A lone phenylalanine stood out among the many small and polar residues of this site on the Cys-tRNA(Pro)/Cys-tRNA(Cys) deacylase from Alphaproteobacteria. The binder was a helical minibinder of 65 residues. All structures and binding changes described here were computed, not measured.

Target sequence: MSKTTRATQTLQQAGISFSVHAYEYDPNAERIGLQAAEAMGADPSSVLKTLMVLVDNKPACVILPSDQEVNLKKLASILGGKAAQMMKPTDAERVTGYHVGGISPFGQKKCVPTVLEQSAFEHTQVFMNGGQRGLQVKLDPHAAAAVLDAKVAGVI

Starting design: ESEREIAERELRLVLRFMRRQGFPRRERRILRRAYRVYAAFGAYERFLEFLPTFRVRIFLRRALE

In silico complex, binder last:
């Protein structure tokens, strides 16, 4: 483990097997959400993105394939709320303690309700943000959901 | 014996081991949650593959602290 973040420390302390994968982050990429998959030569459906949202004005986290869009109505319903919207980038940084582009679901400053898209489980391993721009962790989605106490559901 | 029954027995054994070794409730809860996720997908064989690695990692982490 040549790189250490709150995310990698969280996984290590939880006893979870994972590997660290770095890529050259380009803040000017046309499709920032897909650049990790392209740079790593990974199936975009196995490279998950982490989005911070508000469900009835309360922070929540949703994790889904980078080549998909979140269905905010489904997300709100899954979390027992009426409406969901994307969190402002500055609020996402404040709540999570990460910088945009490097927001990991692991090791966030505040524990928030988390949903992991069920189609991620079609893969034996997935990539998730490692808590730093250009850093990914690769792990079993079942183990990821366990660490995150995530609800597994369809949010696409 | 089914894979489900084997997985449940192994889960109980590891949880008892962790309790005897003084692992905090939070860490034991991670294992319980892992089982529930694998079980929800019917993936008991995958859980049985996960479990030995988890055991080694938590033991080594504890031993090196």
């Amino acid at each position: 483990m040549s790189k250490t973040t709150r995310a990698t420390q969280t996984l290590q302390q939880a006893g979870i097997s994972f590997s660290v994968h770095a890529y050259e982050y380009d803040p000017n990429a046309e499709r920032i959400g897909l650049q990790a998959a392209e740079a790593m030569g990974a199936d975009p459906s196995s490279v998950l993105k982490t989005l911070m949202v508000l469900v009835d004005n309360k922070p929540a986290c949703v994790i889904l394939p980078s080549d998909q869009e979140v269905n905010l109505k489904k997300l709100a319903s899954i979390l027992g709320g009426k409406a969901a919207q994307m969190m402002k980038p500055t609020d996402a940084e404040r709540v999570t303690g990460y910088h945009v582009g490097g927001i990991s679901p692991f090791g966030q400053k505040k524990c928030v309700p988390t949903v992991l898209e069920q189609s991620a489980f079609e893969h034996t391993q997935v990539f998730m943000n490692g808590g730093q721009r250009g850093l990914q962790v690769k792990l079993d989605p079942h183990a990821a959901a366990a660490v995150l106490d995530a609800k597994v559901a369809g949010v696409i | 014996e089914s894979e489900r029954e084997i997985a449940e027995r192994e889960l109980r054994l590891v949880l008892r081991f962790m309790r005897r070794q003084g692992f905090p409730r939070r860490e034991r809860r991670i294992l319980r949650r892992a089982y529930r996720v694998y079980a929800a997908f019917g993936a008991y064989e995958r859980f049985l593959e996960f479990l030995p690695t988890f055991r080694v990692r938590i033991f080594l982490r504890r031993a090196l602290e």

On the binder's second helix, Val37 and Phe41 rested against that phenylalanine, target Phe121, while Arg33 and Tyr38 reached target Asp149 and Asp140, respectively. On the third helix, Arg46 also paired with Asp140, and Phe50, Phe54, Arg57 and Arg61 lay along the target stretch from Gln13 to Ser17. Each candidate was made from, and compared with, the working design, meaning the best binder up to that point. All mutations were in the binder.

## Candidate 1

When arginine 33 to tyrosine and isoleucine 58 to glycine were introduced, predicted binding became far looser. Arg33 had formed a salt bridge with target Asp149 and a hydrogen bond to the backbone of Ala146, whereas Ile58 had only grazed the target. The variant could not be placed reliably. Losing the charge may have been responsible, as may a helix-destabilizing glycine in the third helix. The starting design was kept.

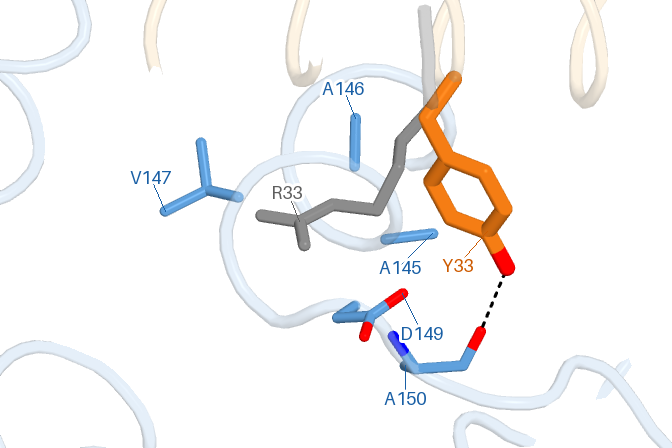
Arginine 33 to tyrosine near target Ala146 and Asp149, with the old side chain gray, the new one orange and target residues blue. Throughout, dashed lines are the polar contacts of just the one model drawn; the text follows the consensus of the predictions, so the two can differ.

## Candidate 2

For arginine 33 to leucine, arginine 46 to methionine and phenylalanine 54 to tyrosine, the computed call was much weaker binding than the working design. The arginines had paired with target Asp149 and Asp140, and Phe54 had covered target Gly15. No dependable bound arrangement emerged, plausibly because the uncharged replacements could not form salt bridges. None was retained.

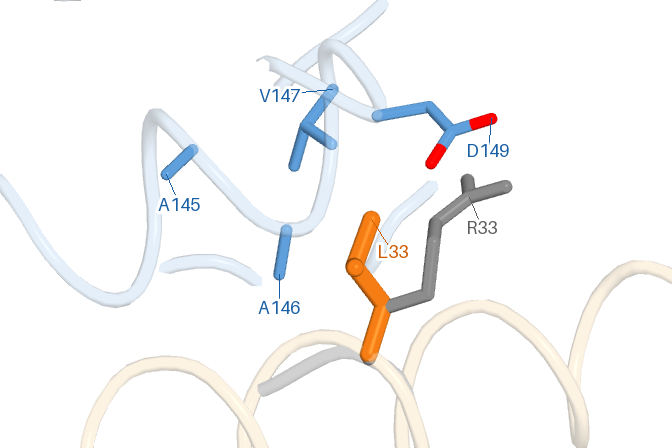
Arginine 33 to leucine, laid onto the earlier design's pose, beside target Ala146 and Asp149.

## Candidate 3

The predicted consequence of valine 37 to asparagine was greatly weakened binding. From the second helix, Val37 had nestled against target Phe121, His142 and Ala145, and without it the binder's placement became uncertain. Asparagine is similar in size, so the likely cost was burying a polar amide against a largely nonpolar patch. Valine stayed.

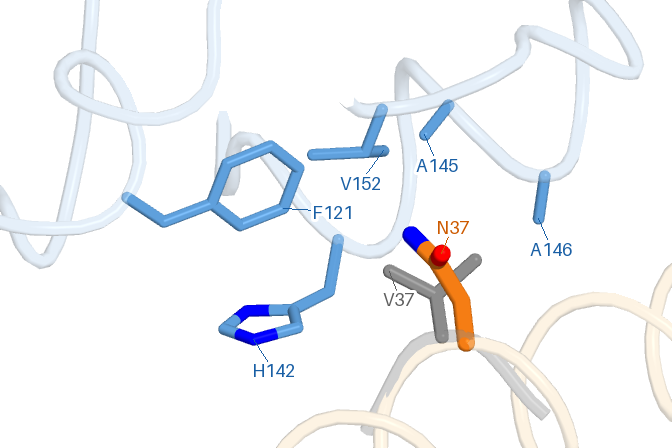
Valine 37 to asparagine among target Phe121, His142 and Ala145.

## Candidate 4

Introducing phenylalanine 41 to aspartate gave looser modelled binding. Phe41 had lain against target Phe121 and Val152, while the aspartate left both and hydrogen-bonded to target His142. The new bond apparently did not repay the loss of hydrophobic packing, and the mutation was dropped.

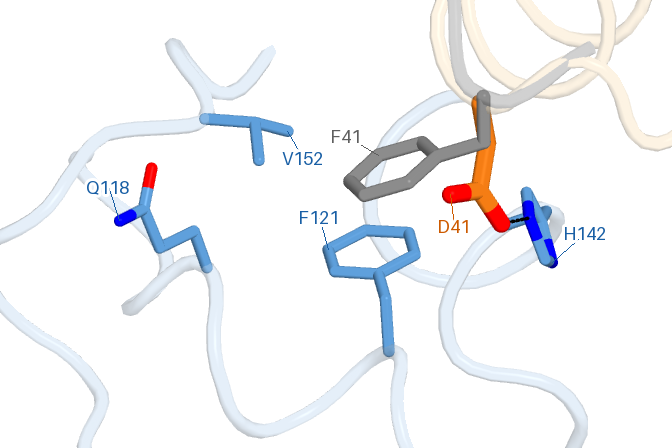
Phenylalanine 41 to aspartate with target Phe121, His142 and Val152.

## Candidate 5

For glutamine 21 to glutamate, the prediction was improved binding relative to the working design. This position, on the first helix, had no lasting contact with the target before or after, so contacts did not explain the gain. An added negative charge may have suited the arginine-rich binder itself. This candidate became the working design.

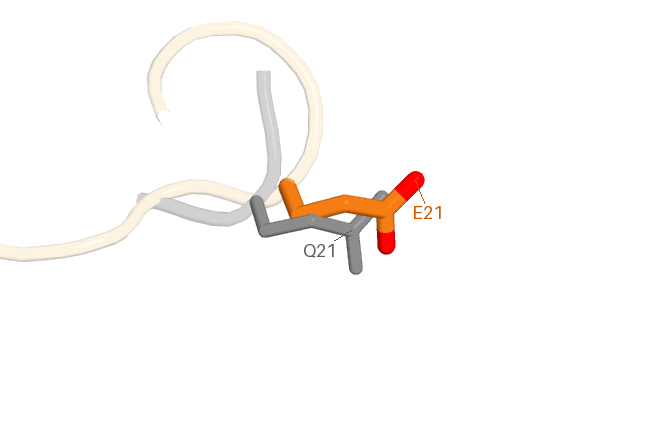
Glutamine 21 to glutamate, with no target residue near enough to be drawn.

## Candidate 6

The computed consequence of arginine 33 to lysine, phenylalanine 41 to glutamate and arginine 57 to leucine was much weaker binding. Lys33 still touched target Ala146 but, despite its charge, made neither the salt bridge nor the backbone hydrogen bond. Glu41 stayed against target Phe121 and bonded to His142 but lost Val152, while Leu57 left target Gly15 and Ser17.

Elsewhere, binder Glu27 and Ile30 gained contacts as Tyr38 and Phe50 lost some, suggesting a shifted fit. The set was discarded.

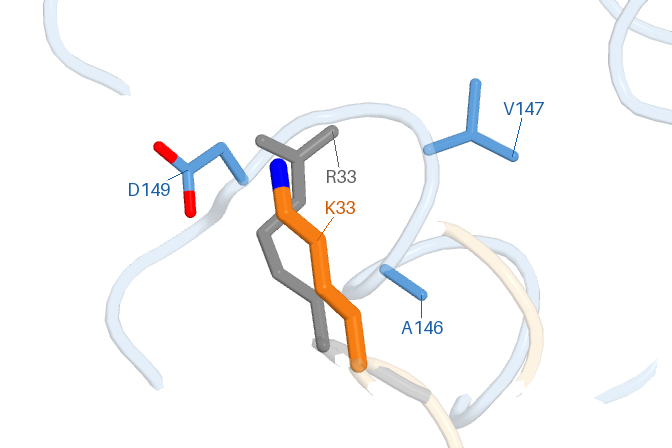
Arginine 33 to lysine next to target Ala146, Val147 and Asp149.

## Candidate 7

With arginine 46 to lysine, threonine 53 to serine and isoleucine 58 to alanine, binding was predicted to be far looser. None of these new third-helix residues held a steady contact. Arg46's bonds to target Asp140 and the Thr124 backbone disappeared, as did Ile58's packing against target Gly15, and binder Tyr38 and Phe50 also lost packing. The smaller side chains may have lacked reach, and none was kept.

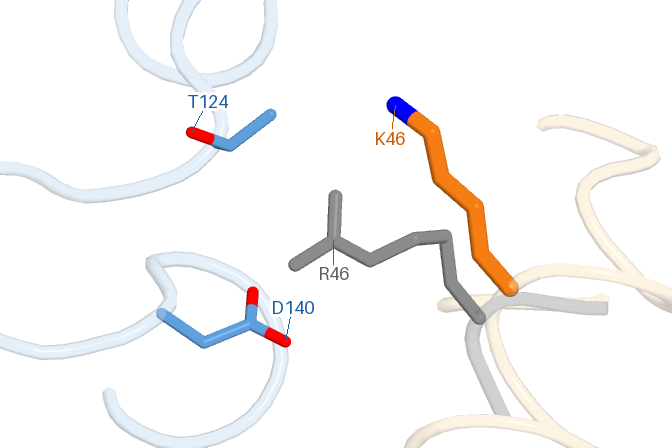
Arginine 46 to lysine near target Thr124 and Asp140.

## Candidate 8

For phenylalanine 41 to leucine, arginine 57 to glutamate and arginine 61 to glutamate, the modelled call was binding far below that of the working design. Leu41 reached target Phe121 but not Val152. The glutamates gave up the arginines' contacts with target Gln13, Gly15 and Ser17, and binder Tyr38 no longer pressed against target Asp140. The cost could not be assigned to any one mutation, and all were set aside.

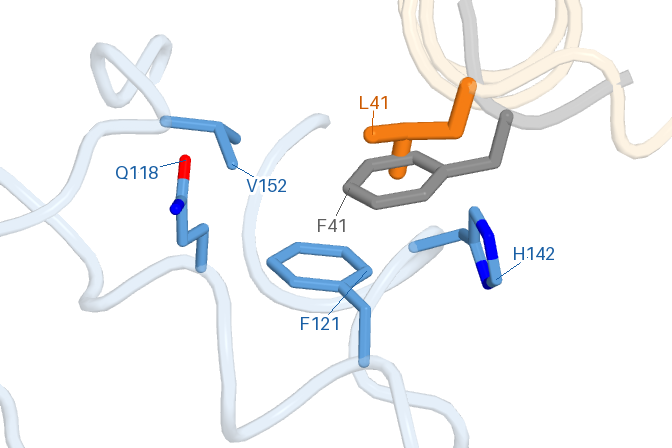
Phenylalanine 41 to leucine beside target Phe121, His142 and Val152.

## Candidate 9

The expected consequence of arginine 32 to glutamate and threonine 53 to aspartate was strengthened binding. Position 32, on the second helix, made no persistent contact in either form, and position 53 continued just to brush target Ser17. The contacts offered no explanation, although the binder again became less positive at positions outside the core of the interface. Both mutations joined Glu21 in the working design.

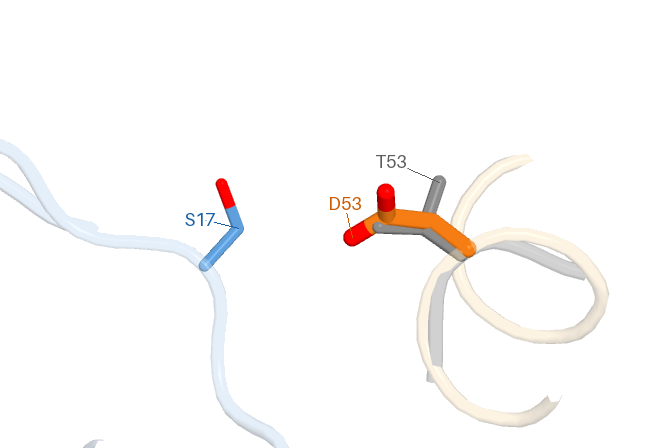
Threonine 53 to aspartate near target Ser17.

## Candidate 10

When isoleucine 58 to threonine and arginine 61 to leucine were introduced, predicted binding held about steady. Thr58 skimmed target Ala14 and Gly15 as isoleucine had. Leu61 kept the packing against target Gln13 but lost the hydrogen bond to its backbone, while binder Phe54 gained contact with target Ile16. That bond seemed dispensable or easily offset. The working design was left unchanged.

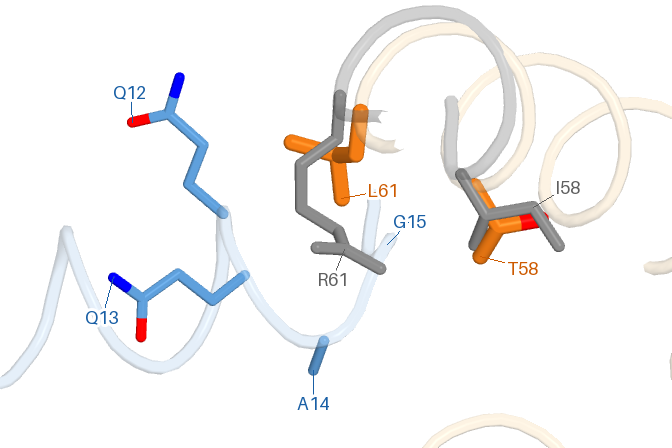
Arginine 61 to leucine and isoleucine 58 to threonine along target Gln13, Ala14 and Gly15.

## Candidate 11

For alanine 34 to glutamate and phenylalanine 50 to leucine, the prediction was sharply weakened binding. Ala34, on the second helix, had sat just within reach of target Ala146, and Phe50 had leaned on target Ile16. The variant had no trustworthy placement and was dropped. Glutamate may have crowded a tight space, or leucine may have fallen short of Ile16.

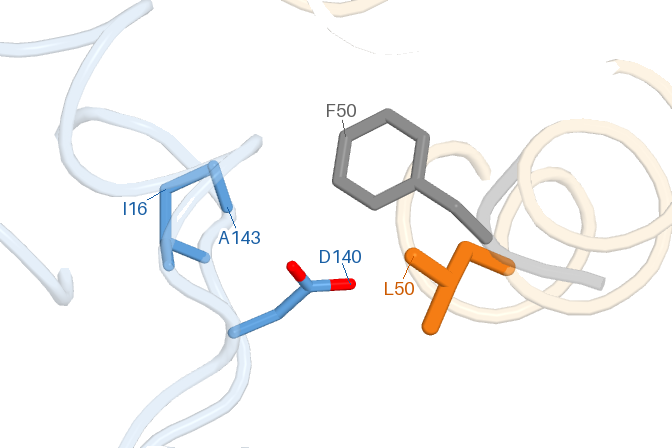
Phenylalanine 50 to leucine, laid onto the earlier design's pose, near target Ile16 and Ala143.

## Candidate 12

The modelled consequence of arginine 57 to methionine was a large loss of binding. Arg57 had lain across target Gly15 and Ser17 and hydrogen-bonded to the serine, whereas methionine kept only Gly15. Since methionine is also long and flexible, arginine's charged, hydrogen-bonding tip was probably what suited this loop. Arginine was retained.

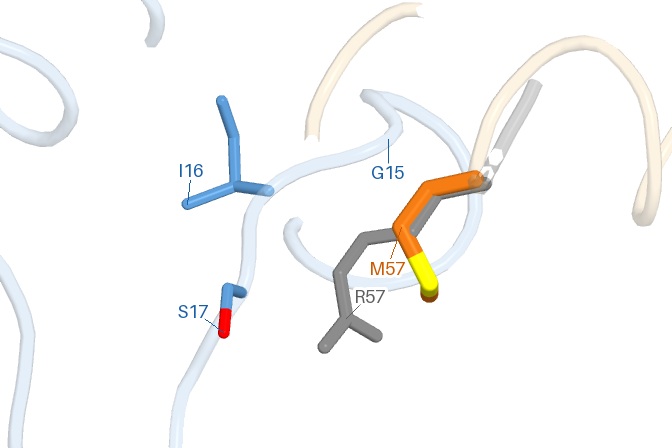
Arginine 57 to methionine alongside target Gly15, Ile16 and Ser17.

## Candidate 13

Introducing phenylalanine 41 to histidine and arginine 46 to alanine loosened computed binding. The smaller, more polar histidine ring met target Phe121 but missed Val152. Alanine lost the salt bridge to target Asp140 and the hold on Thr124. Either loss could have accounted for the decline, and neither mutation went forward.

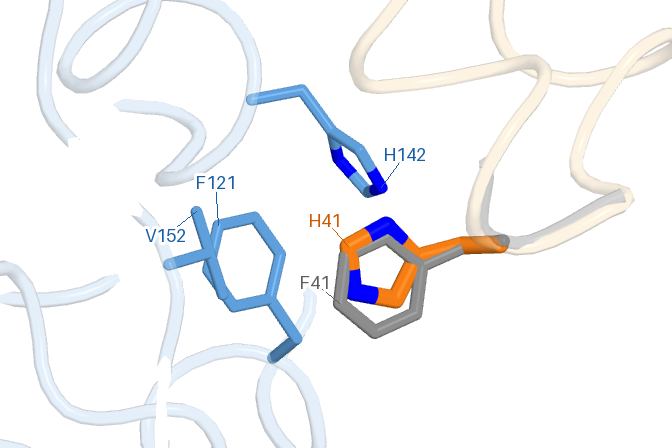
Phenylalanine 41 to histidine with target Phe121, His142 and Val152.

## Candidate 14

For arginine 26 to glutamine, glutamate 27 to histidine and arginine 61 to leucine, the computed call was improved binding over the working design. On the second helix, Gln26 came into light contact with target Gln13 and Ala14. Where Glu27 had only grazed Gln13, His27 hydrogen-bonded to its backbone and settled against Ala14.

Leu61 again kept its packing without the hydrogen bond. His27 was thus a plausible source of the gain, though it was not tested alone. All three mutations entered the working design.

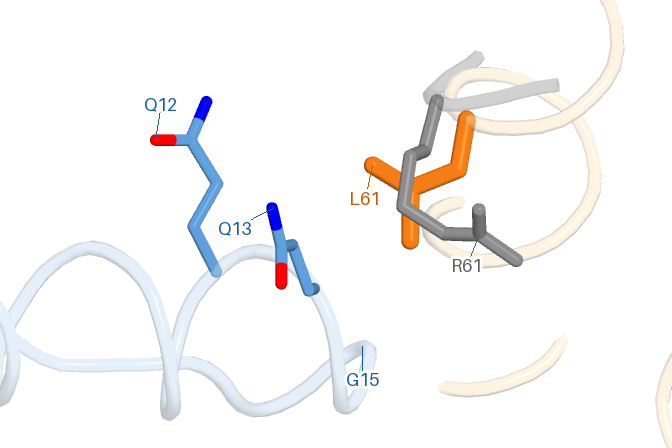
Arginine 61 to leucine near target Gln12, Gln13 and Gly15.

## Candidate 15

The predicted consequence of phenylalanine 50 to tyrosine was weakened binding. Phe50's packing against target Ile16 gave way to glancing contact with Ile16 and Ala143. The added hydroxyl probably fitted poorly between these nonpolar side chains, and phenylalanine stayed.

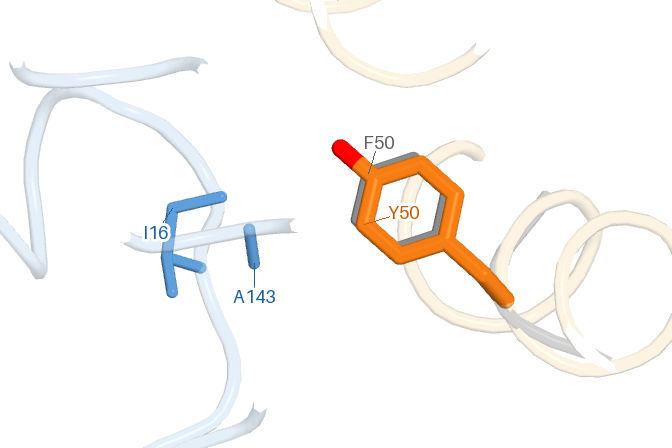
Phenylalanine 50 to tyrosine beside target Ile16 and Ala143.

## Candidate 16

With arginine 33 to tyrosine, alanine 43 to glutamate and isoleucine 58 to asparagine, modelled binding became far looser, and no reliable complex was obtained. Ala43, in a binder loop, had only brushed target His142, as Ile58 had target Gly15. Losing Arg33's bonds to target Ala146 and Asp149 was a likely cause, in line with earlier replacements there, but the other mutations may have contributed. The set was rejected.

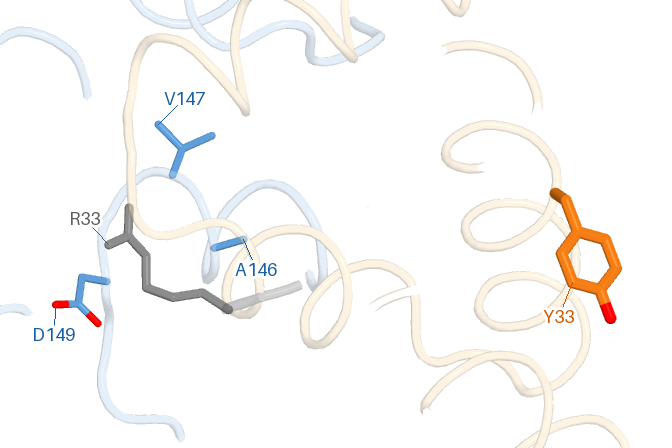
Arginine 33 to tyrosine, laid onto the earlier design's pose, with target Ala146 and Asp149.

## Candidate 17

For tyrosine 38 to alanine and isoleucine 58 to serine, the prediction was much weaker binding than the working design. Tyr38 had hydrogen-bonded to target Asp140 and rested on His142. Alanine, lacking both ring and hydroxyl, scarcely reached His142, and Ser58 lost a faint contact with target Gly15. Binder Arg46 picked up contacts with target Thr124 and His142, apparently too little to compensate. Neither mutation was kept.

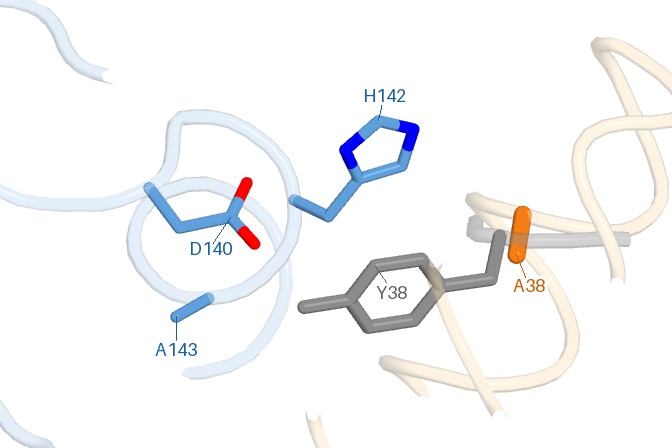
Tyrosine 38 to alanine near target Asp140, His142 and Ala143.

## Candidate 18

The computed consequence of alanine 43 to threonine was roughly preserved binding. A slight touch on target His142 became a hydrogen bond. Such a bond may gain little at the edge of an interface, where water competes for the same groups. The working design kept its alanine.

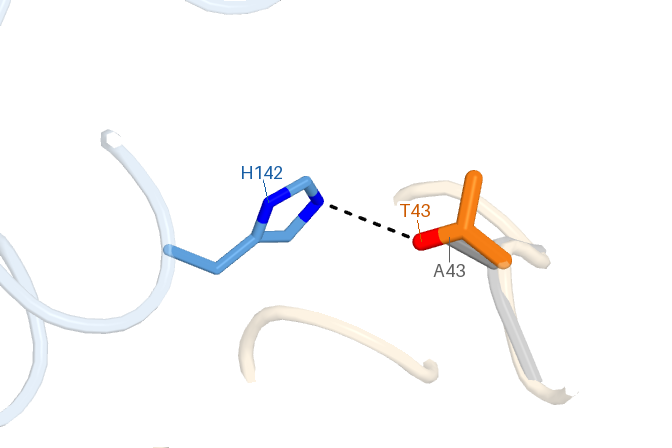
Alanine 43 to threonine next to target His142.

## Candidate 19

When phenylalanine 50 to methionine and arginine 57 to lysine were introduced, predicted binding loosened. Lys57 reproduced arginine's contacts with target Gly15, Ile16 and Ser17, including the hydrogen bond, but Met50 lost hold of Ile16. Binder Arg46 gained packing against target Thr124, and binder Asp53 bonded to Ser17. The missing ring seemed the likelier cause, though the pair was not separated. Both were dropped.

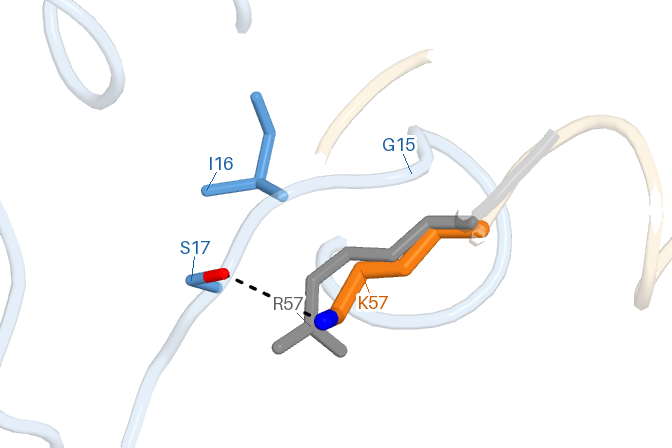
Arginine 57 to lysine along target Gly15, Ile16 and Ser17.

## The final design

Candidate 14 was the best overall, with a confidently modelled interface and far better predicted binding than the start. It carried Glu21, Gln26, His27, Glu32, Asp53 and Leu61.

Final sequence: ESEREIAERELRLVLRFMRREGFPRQHRRILERAYRVYAAFGAYERFLEFLPDFRVRIFLLRALE

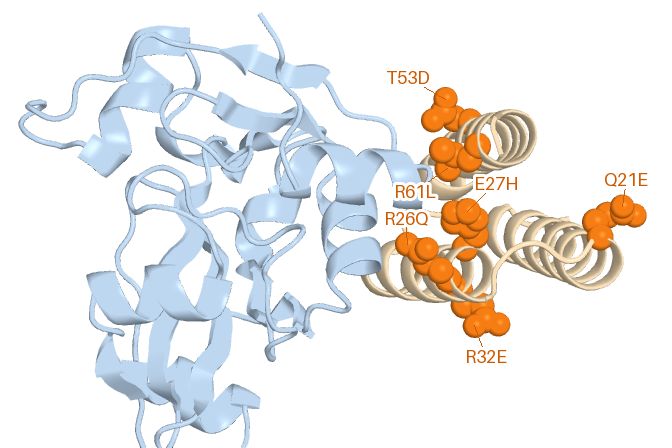
The whole final complex, with the target pale blue, the binder pale orange and side chains that differ from the start as orange spheres.

## What the target wanted

The predictions favored a nonpolar core on the binder: valine at 37 and phenylalanine at 41 against target Phe121 and its neighbors, and phenylalanine at 50 against target Ile16. Around it they favored binder Arg33 for target Asp149, and binder Tyr38 and Arg46 for target Asp140, although these three were only mutated alongside other positions. Binder position 57 appeared to need a long, positive hydrogen-bond donor for target Ser17. Histidine at 27, reaching the backbone of target Gln13, accompanied a predicted gain, as did acidic residues at 21, 32 and 53, while position 61 tolerated leucine.

The predictions argued against polar replacements at binder positions 37 and 41, a hydroxyl or a missing ring at 50, a nonpolar tip at 57, and assuming that lysine could stand in at 33 or 46. They gave no reason to trade hydrophobic packing for a hydrogen bond to target His142.